Researcher: This site on ParE, the toxin of a parDE toxin-antitoxin system from Azospirillaceae, mixes greasy side chains with charged ones and exposed strand backbone. How can a nanobody cover the greasy parts without stranding polar groups away from water?

The target sequence is MYAIFIRSEALTDMKEARDWYDSQSIGLGDRFYEALTLAFARIAETPYIFPTVQGDIHRALIRRYPYALFFEIDGQNIYILACAHTRRDPRHRPH

The starting nanobody is QVQLQESGGGLVQAGGSLRLSCAASGTISSDDQMGWYRQAPGKEREFVATIIGEGLTNYADSVKGRFTISRDNAKNTVYLQMNSLKPEDTAVYYCAVFPDTRSPLGYWGQGTQVTVSS

A model of the two together, with the target as the first chain:
Amino acid sequence: MYAIFIRSEALTDMKEARDWYDSQSIGLGDRFYEALTLAFARIAETPYIFPTVQGDIHRALIRRYPYALFFEIDGQNIYILACAHTRRDPRHRPH
Amino acid sequence: QVQLQESGGGLVQAGGSLRLSCAASGTISSDDQMGWYRQAPGKEREFVATIIGEGLTNYADSVKGRFTISRDNAKNTVYLQMNSLKPEDTAVYYCAVFPDTRSPLGYWGQGTQVTVSS
């Protein structure tokens, strides 16, 4: 079982997304965080099933939301590097 | 520096509940990841639960649905509510803080013994 660690930049990404969803409807940010928690569980269970997008960086799509998690695996630890909107800025996305 | 003090361990019958607490001395941000780990005699220390930010949590499969991690940032304290305890939950439980989430090297408590009798 892998332990999940969230980099500060990824946490900032997640907070910004949550705040945006809350501004659309009260409680919607909490639903987004529930989706993140489920994604963390899927990543921790079978991390290598998720495709690499650059080097050793893997990408997992978040169900029902237009966001992706980018992570790397180091031993029994998984580091979440970013949480990015899938269509917001393709010029800066991992290839 | 951060010092961590666990409390709430003890002896409990199978099916029972315990609530562990971990008080941190020093400055802890809500952005620092905190967690609980456990080690049974002769076994490696294993991940139990982590929390970061405002309720982003992760649990080991063996404790999902039975254990709940939470934190009170005003008190610099993290909690582990352990319900439906089993003899295989018997271990020393350690609290940890990871200010640099790129590294598993962090601050660790002294541990608290949890013993679940059948």

Modeller: Every structure and binding outcome here is a computed prediction, with nothing measured. Numbering runs sequentially along each chain, without an antibody scheme. All swaps are in the binder, and each design is compared with the reference, the best so far.

Researcher: Take T57M+F98I. Thr57 in CDR2 grazes target Thr37 and Phe40, while Phe98 in CDR3 packs against target Phe5.

Modeller: The pair is expected to hurt, and no reliable binding pose emerges. Losing an aromatic partner for Phe5 may matter, though either swap could be responsible.

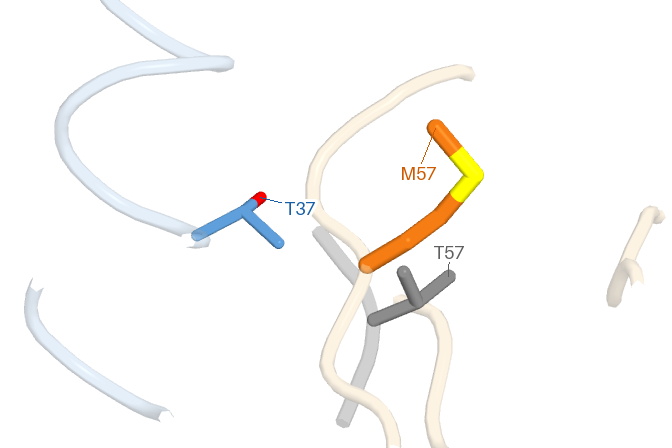
T57M beside target Thr37, with the old side chain gray, the new one orange and target residues blue. These views use one predicted model apiece and draw its polar contacts as dashes; some don't hold up in repeat predictions, and the text doesn't count them.

Researcher: What about F98M+P104Y? Phe98 rests on target Phe5, and Pro104 in CDR3 brushes target Phe5, Asn77 and Tyr79.

Modeller: This is predicted to be deleterious, with the pose uncertain. Flexible methionine may replace the ring poorly, or tyrosine may disturb the loop.

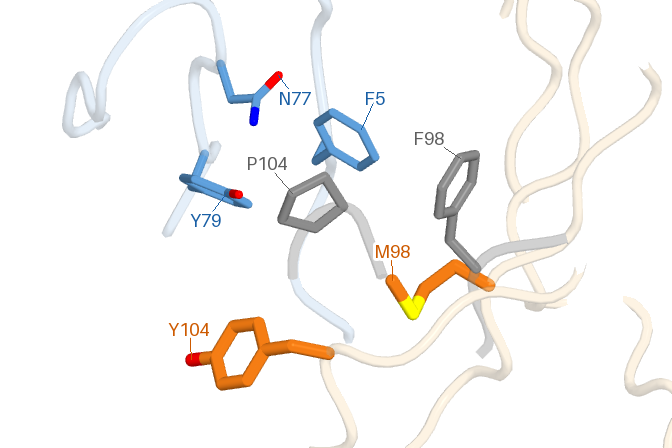
F98M+P104Y laid onto the reference pose, near target Phe5, Asn77 and Tyr79.

Researcher: In D31W+G53I, CDR1's Asp31 starts against target Leu11, salt-bridged to target Lys15. CDR2's Gly53 has no steady contact.

Modeller: The combination is predicted to be damaging and cannot be placed confidently. Tryptophan cannot form that salt bridge, a plausible cost.

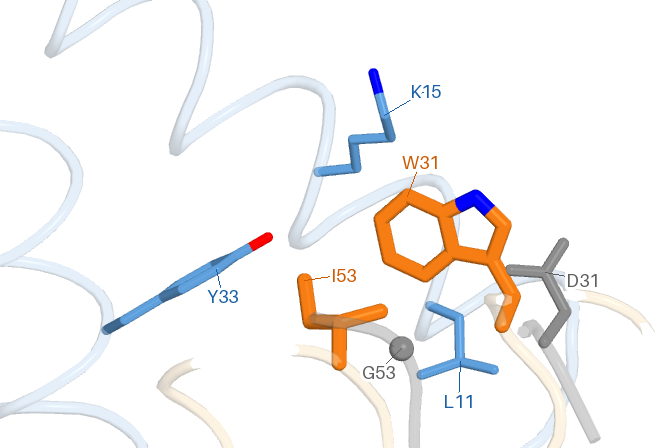
D31W+G53I with target Leu11, Lys15 and Tyr33.

Researcher: And Y59N+R102S? Tyr59 in CDR2 skims target Met1. Arg102 in CDR3 lies against target Arg7, despite their like charges, and its backbone hydrogen-bonds to target Tyr79.

Modeller: Expect this design to hurt binding; its pose is unresolved. Serine removes the repulsion, but perhaps useful packing too.

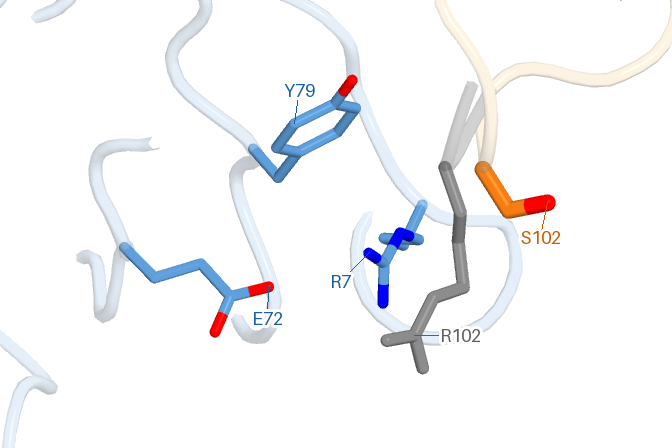
R102S near target Arg7, Glu72 and Tyr79.

Researcher: D31V+T101Y replaces Asp31, the partner of target Leu11 and Lys15, and CDR3's Thr101, which hydrogen-bonds to the backbone of target Ile6.

Modeller: Together they are predicted to be deleterious. No dependable pose remains, possibly because two polar contacts are at stake.

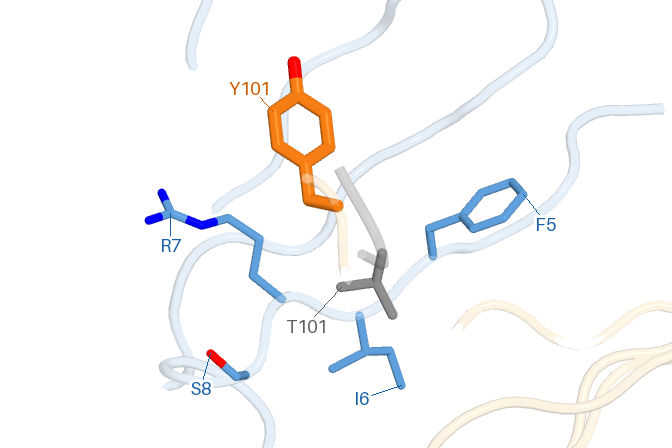
T101Y laid onto the reference pose, beside target Phe5, Ile6, Arg7 and Ser8.

Researcher: How about T57D+Y59I? Thr57 only skirts target Thr37 and Phe40, as Tyr59 does target Met1.

Modeller: These swaps are expected to hurt, leaving the pose in doubt. Such light contacts don't explain why.

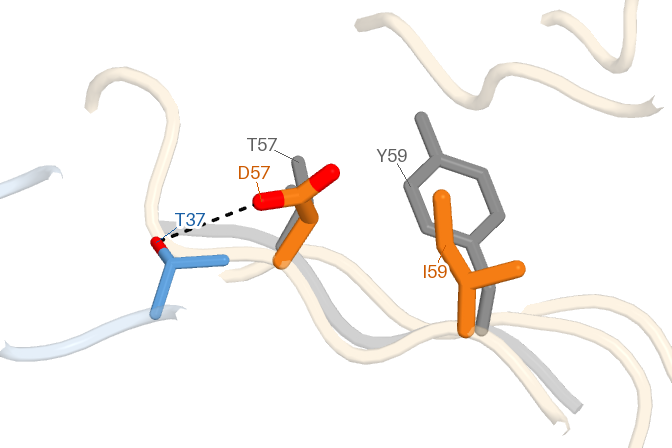
T57D+Y59I with target Thr37.

Researcher: Consider L56F+T101P. Leu56 in CDR2 nestles against Tyr33, Leu36 and Phe40 on a target helix, and Thr101 bonds to target Ile6's backbone.

Modeller: The design is predicted to be damaging, without a trustworthy pose. Phenylalanine might crowd the helix, while proline lacks both threonine's hydroxyl and its backbone NH.

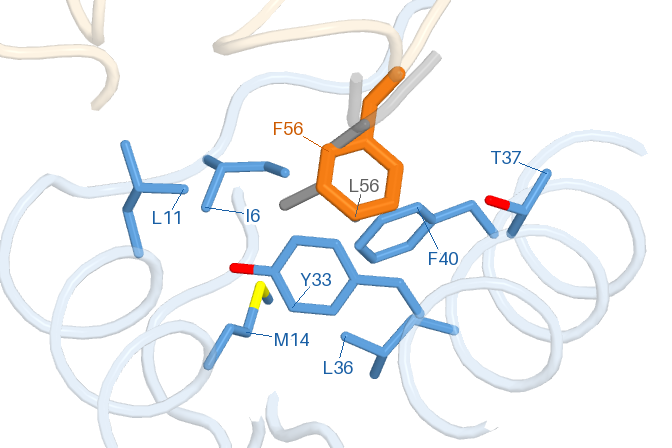
L56F among target residues including Tyr33, Leu36 and Phe40.

Researcher: What of P104G+L105Y in CDR3? Pro104 lightly touches target Phe5, Asn77 and Tyr79, and Leu105 makes no lasting contact.

Modeller: This pair is predicted to be beneficial and becomes the reference. Gly104 just grazes target Tyr79, Tyr105 has no steady partner, and binder Leu56 gains packing on target Ile6. Those contacts explain little, though glycine may let the loop relax.

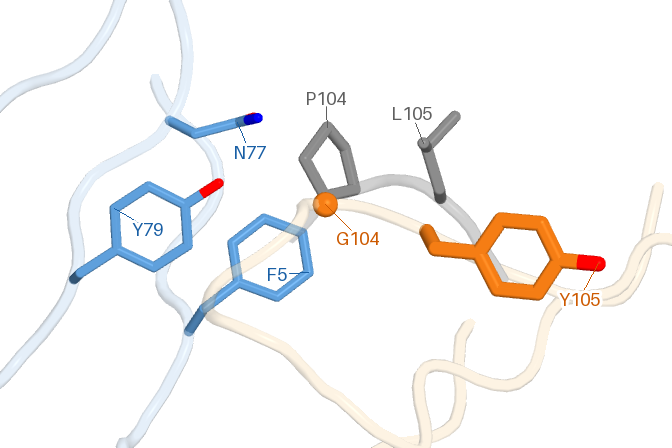
P104G+L105Y near target Phe5, Asn77 and Tyr79.

Researcher: D31W+T57L changes Asp31, which meets target Leu11 and Lys15, and Thr57, at the fringe of target Thr37 and Phe40.

Modeller: It is expected to hurt badly, and no convincing pose appears. Both designs containing Trp31 fare poorly, so its bulk may be awkward here, but it never comes alone.

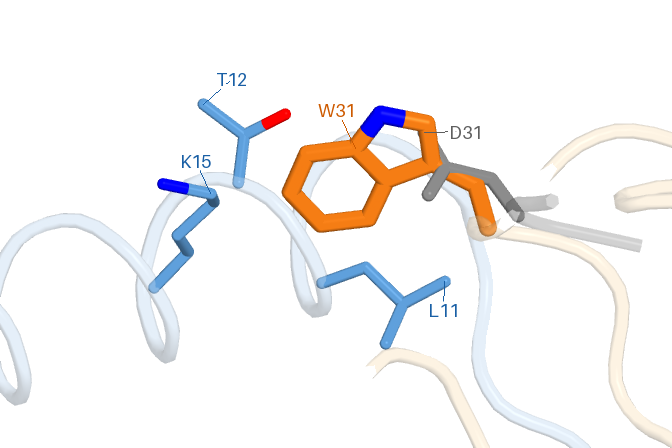
D31W beside target Leu11, Thr12 and Lys15.

Researcher: And I52F+G53L in CDR2? Ile52 packs against target Ile6 and Leu11, while Gly53 has no regular partner.

Modeller: This is predicted to be highly advantageous, making it the new reference. Phe52 reaches target Ile4, Ile6 and Phe40, and Leu53 covers target Leu11 and Lys15. Burying that hydrophobic surface between strand and helices probably outweighs the packing lost from binder Phe47, Leu56 and Asn58 onto target Ala3, Ile6 and Ile4, respectively.

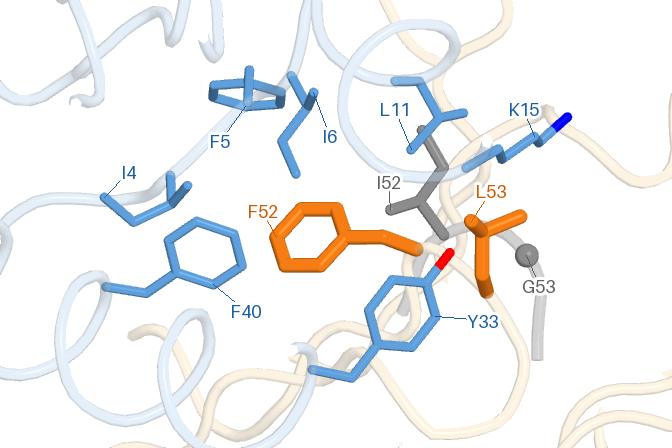
I52F+G53L with target residues including Ile4, Ile6, Leu11, Lys15 and Phe40.

Researcher: In G55S+F98Y, CDR2's Gly55 begins by brushing target Tyr33 and Thr37, and Phe98 sits on target Phe5.

Modeller: The pair is predicted to be strongly deleterious. Ser55 and Tyr98 keep the same contacts, and binder Phe47 regains target Ala3, so contacts don't account for it. Position 55 may need a backbone shape that favors glycine.

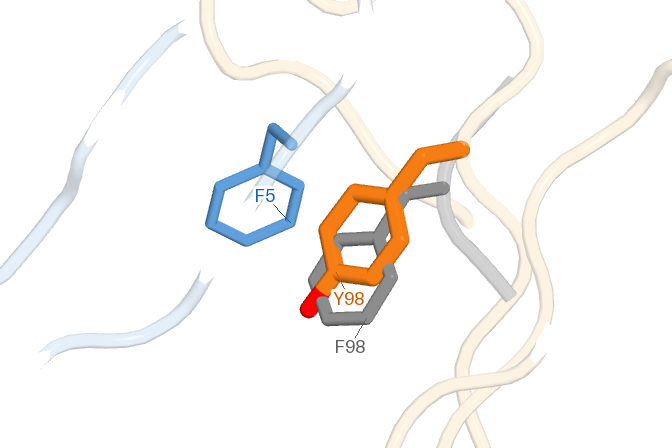
F98Y against target Phe5.

Researcher: What happens with F52H+Y105T? Phe52 lies against target Ile4, Ile6 and Phe40; Tyr105 has no persistent contact.

Modeller: A heavily damaging effect is predicted, with no secure pose. Histidine's smaller, polar ring probably suits this greasy patch poorly, though Thr105 may contribute.

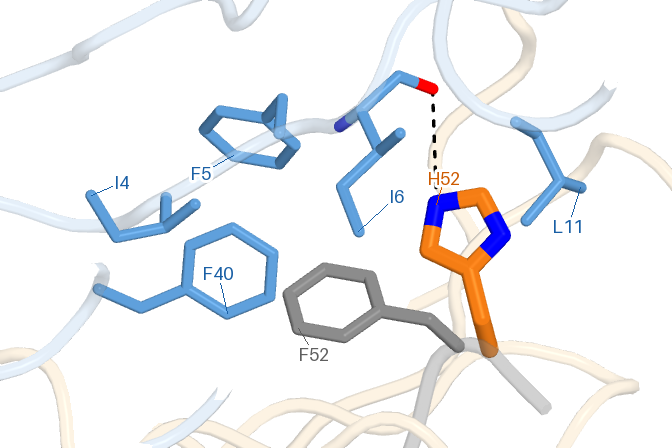
F52H near target Ile4, Phe5, Ile6, Leu11 and Phe40.

Researcher: F52Y+L53G alters Phe52, on target Ile4, Ile6 and Phe40, and Leu53, on target Leu11 and Lys15.

Modeller: That is expected to hurt. Tyr52 keeps the packing and adds a hydrogen bond to target Ile4's backbone, but Gly53 holds nothing steadily. Uncovering target Leu11 may cost more than the bond returns.

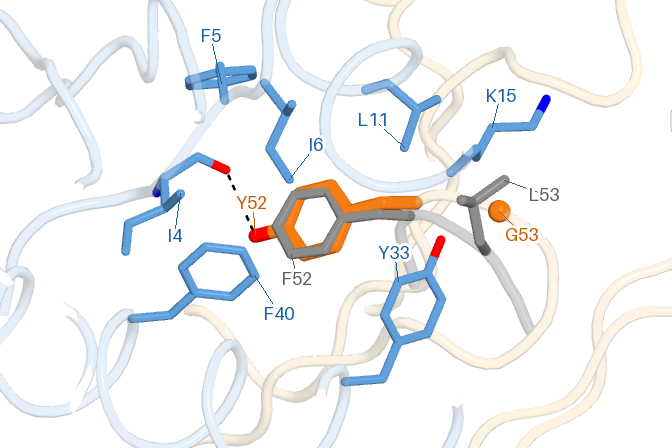
F52Y+L53G with target residues including Ile4, Ile6, Leu11, Lys15 and Phe40.

Researcher: How does D31N+S103R fare? Asp31 contacts target Leu11 and pairs with target Lys15, while CDR3's Ser103 grazes target Tyr79.

Modeller: It is predicted to be neutral, so the reference stays. Asn31 loses the salt bridge and only skims Leu11. Arg103 forms salt bridges with target Glu72 and Asp74 and engages Tyr79, but approaches the target's positive Arg7. Binder Asp100 gains contacts with target Arg7 and Ser8, while binder Thr101 and Arg102 lose packing. Gains and losses seem to cancel.

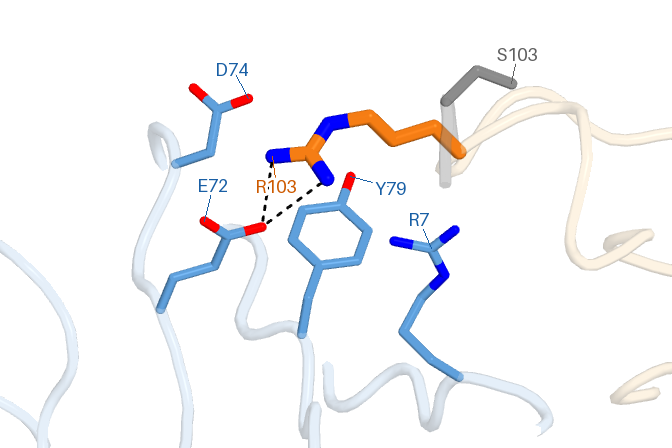
S103R among target Arg7, Glu72, Asp74 and Tyr79.

Researcher: Take Q33G+F52G. Gln33 in CDR1 packs on target Phe5 and hydrogen-bonds to target Ile6's backbone. Phe52 covers target Ile4, Ile6 and Phe40.

Modeller: These swaps are predicted to be severely damaging, and the pose becomes unreliable. Removing both side chains probably strips the target strand of polar and hydrophobic partners at once.

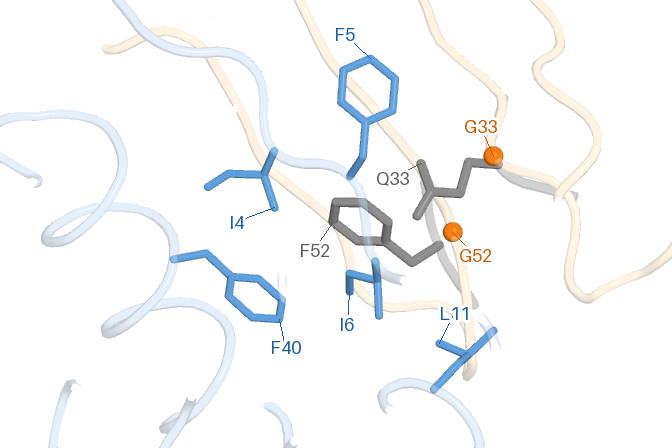
Q33G+F52G laid onto the reference pose, near target Ile4, Phe5, Ile6 and Phe40.

Researcher: What about D32N+F98Y? Asp32 in CDR1 has no steady contact, and Phe98 leans on target Phe5.

Modeller: The design is expected to help and takes over as the reference. Asn32 still lacks a partner, but Tyr98 packs on target Phe5, Arg7 and Tyr79 and hydrogen-bonds to Arg7. Binder Asp100 gains a salt bridge to Arg7 and hydrogen bonds to target Ser8. Binder Thr101 and Arg102 lose packing, and binder Asp61 no longer sits near the like charge of target Glu45. The new polar network may explain the gain. Tyr98 lacks these extra contacts in G55S+F98Y, so its value seems to depend on context.

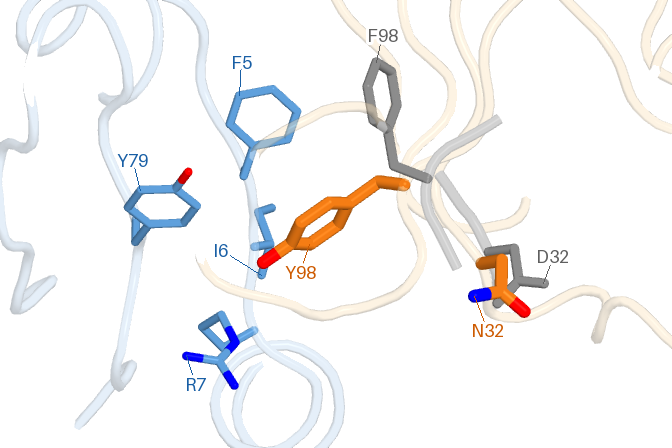
D32N+F98Y with target Phe5, Ile6, Arg7 and Tyr79.

Researcher: And L53G+Y98F? Leu53 covers target Leu11 and Lys15. Tyr98 touches target Phe5 and Tyr79 and bonds to target Arg7.

Modeller: This is expected to hurt greatly. Gly53 has no steady contact, Phe98 keeps only Phe5, and binder Asp100 loses its bonds to target Arg7 and Ser8. Binder Asp31 picks up packing on Leu11, apparently too little to compensate.

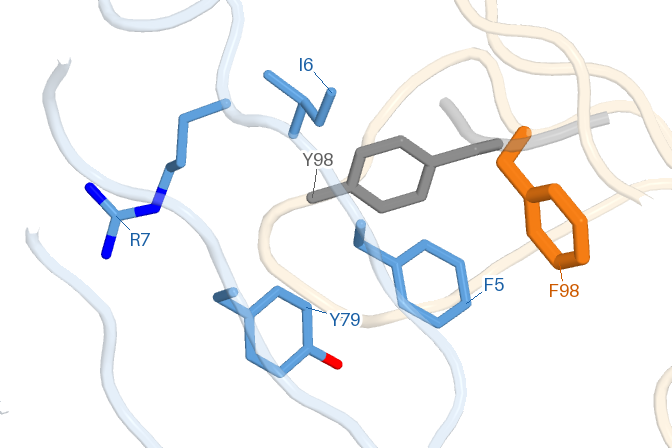
Y98F beside target Phe5, Ile6, Arg7 and Tyr79.

Researcher: Which design comes out best overall?

Modeller: The one carrying D32N+I52F+G53L+F98Y+P104G+L105Y. It is predicted to bind far better than the start, with a confidently modelled interface.

Its sequence is QVQLQESGGGLVQAGGSLRLSCAASGTISSDNQMGWYRQAPGKEREFVATIFLEGLTNYADSVKGRFTISRDNAKNTVYLQMNSLKPEDTAVYYCAVYPDTRSGYGYWGQGTQVTVSS

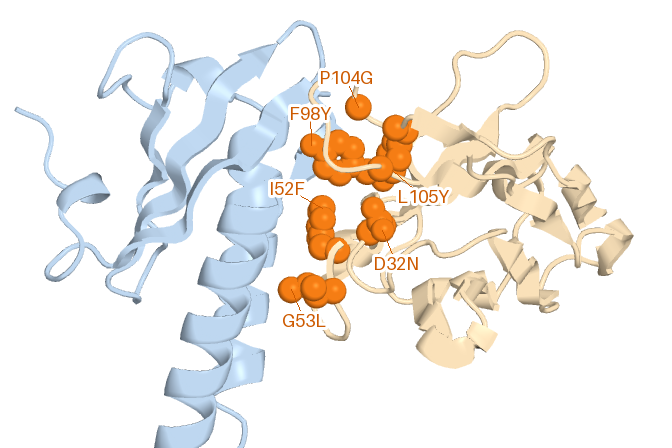
The final complex, with the target pale blue, the binder pale orange and side chains that differ from the start as orange spheres.

Researcher: So what does this target want from a binder?

Modeller: The predictions favor a hydrophobic CDR2: phenylalanine at 52 against target Ile4, Ile6 and Phe40, leucine at 53 over Leu11 and Lys15, and leucine at 56 against Tyr33, Leu36 and Phe40. Around that core they favor polar partners, with binder Gln33 bonding to the target strand's backbone, Asp31 pairing with target Lys15, and Tyr98 and Asp100 holding target Arg7. In the final model, binder Arg102 also pairs with target Glu72, Gly104's backbone bonds to target Tyr79, and Tyr105 joins Tyr98 on target Phe5.

They disfavor designs with glycine or histidine at 52, a return to glycine at 53, tryptophan at 31, serine at 55 or a nonaromatic residue at 98. Because every swap comes paired with another, each of these preferences remains an inference.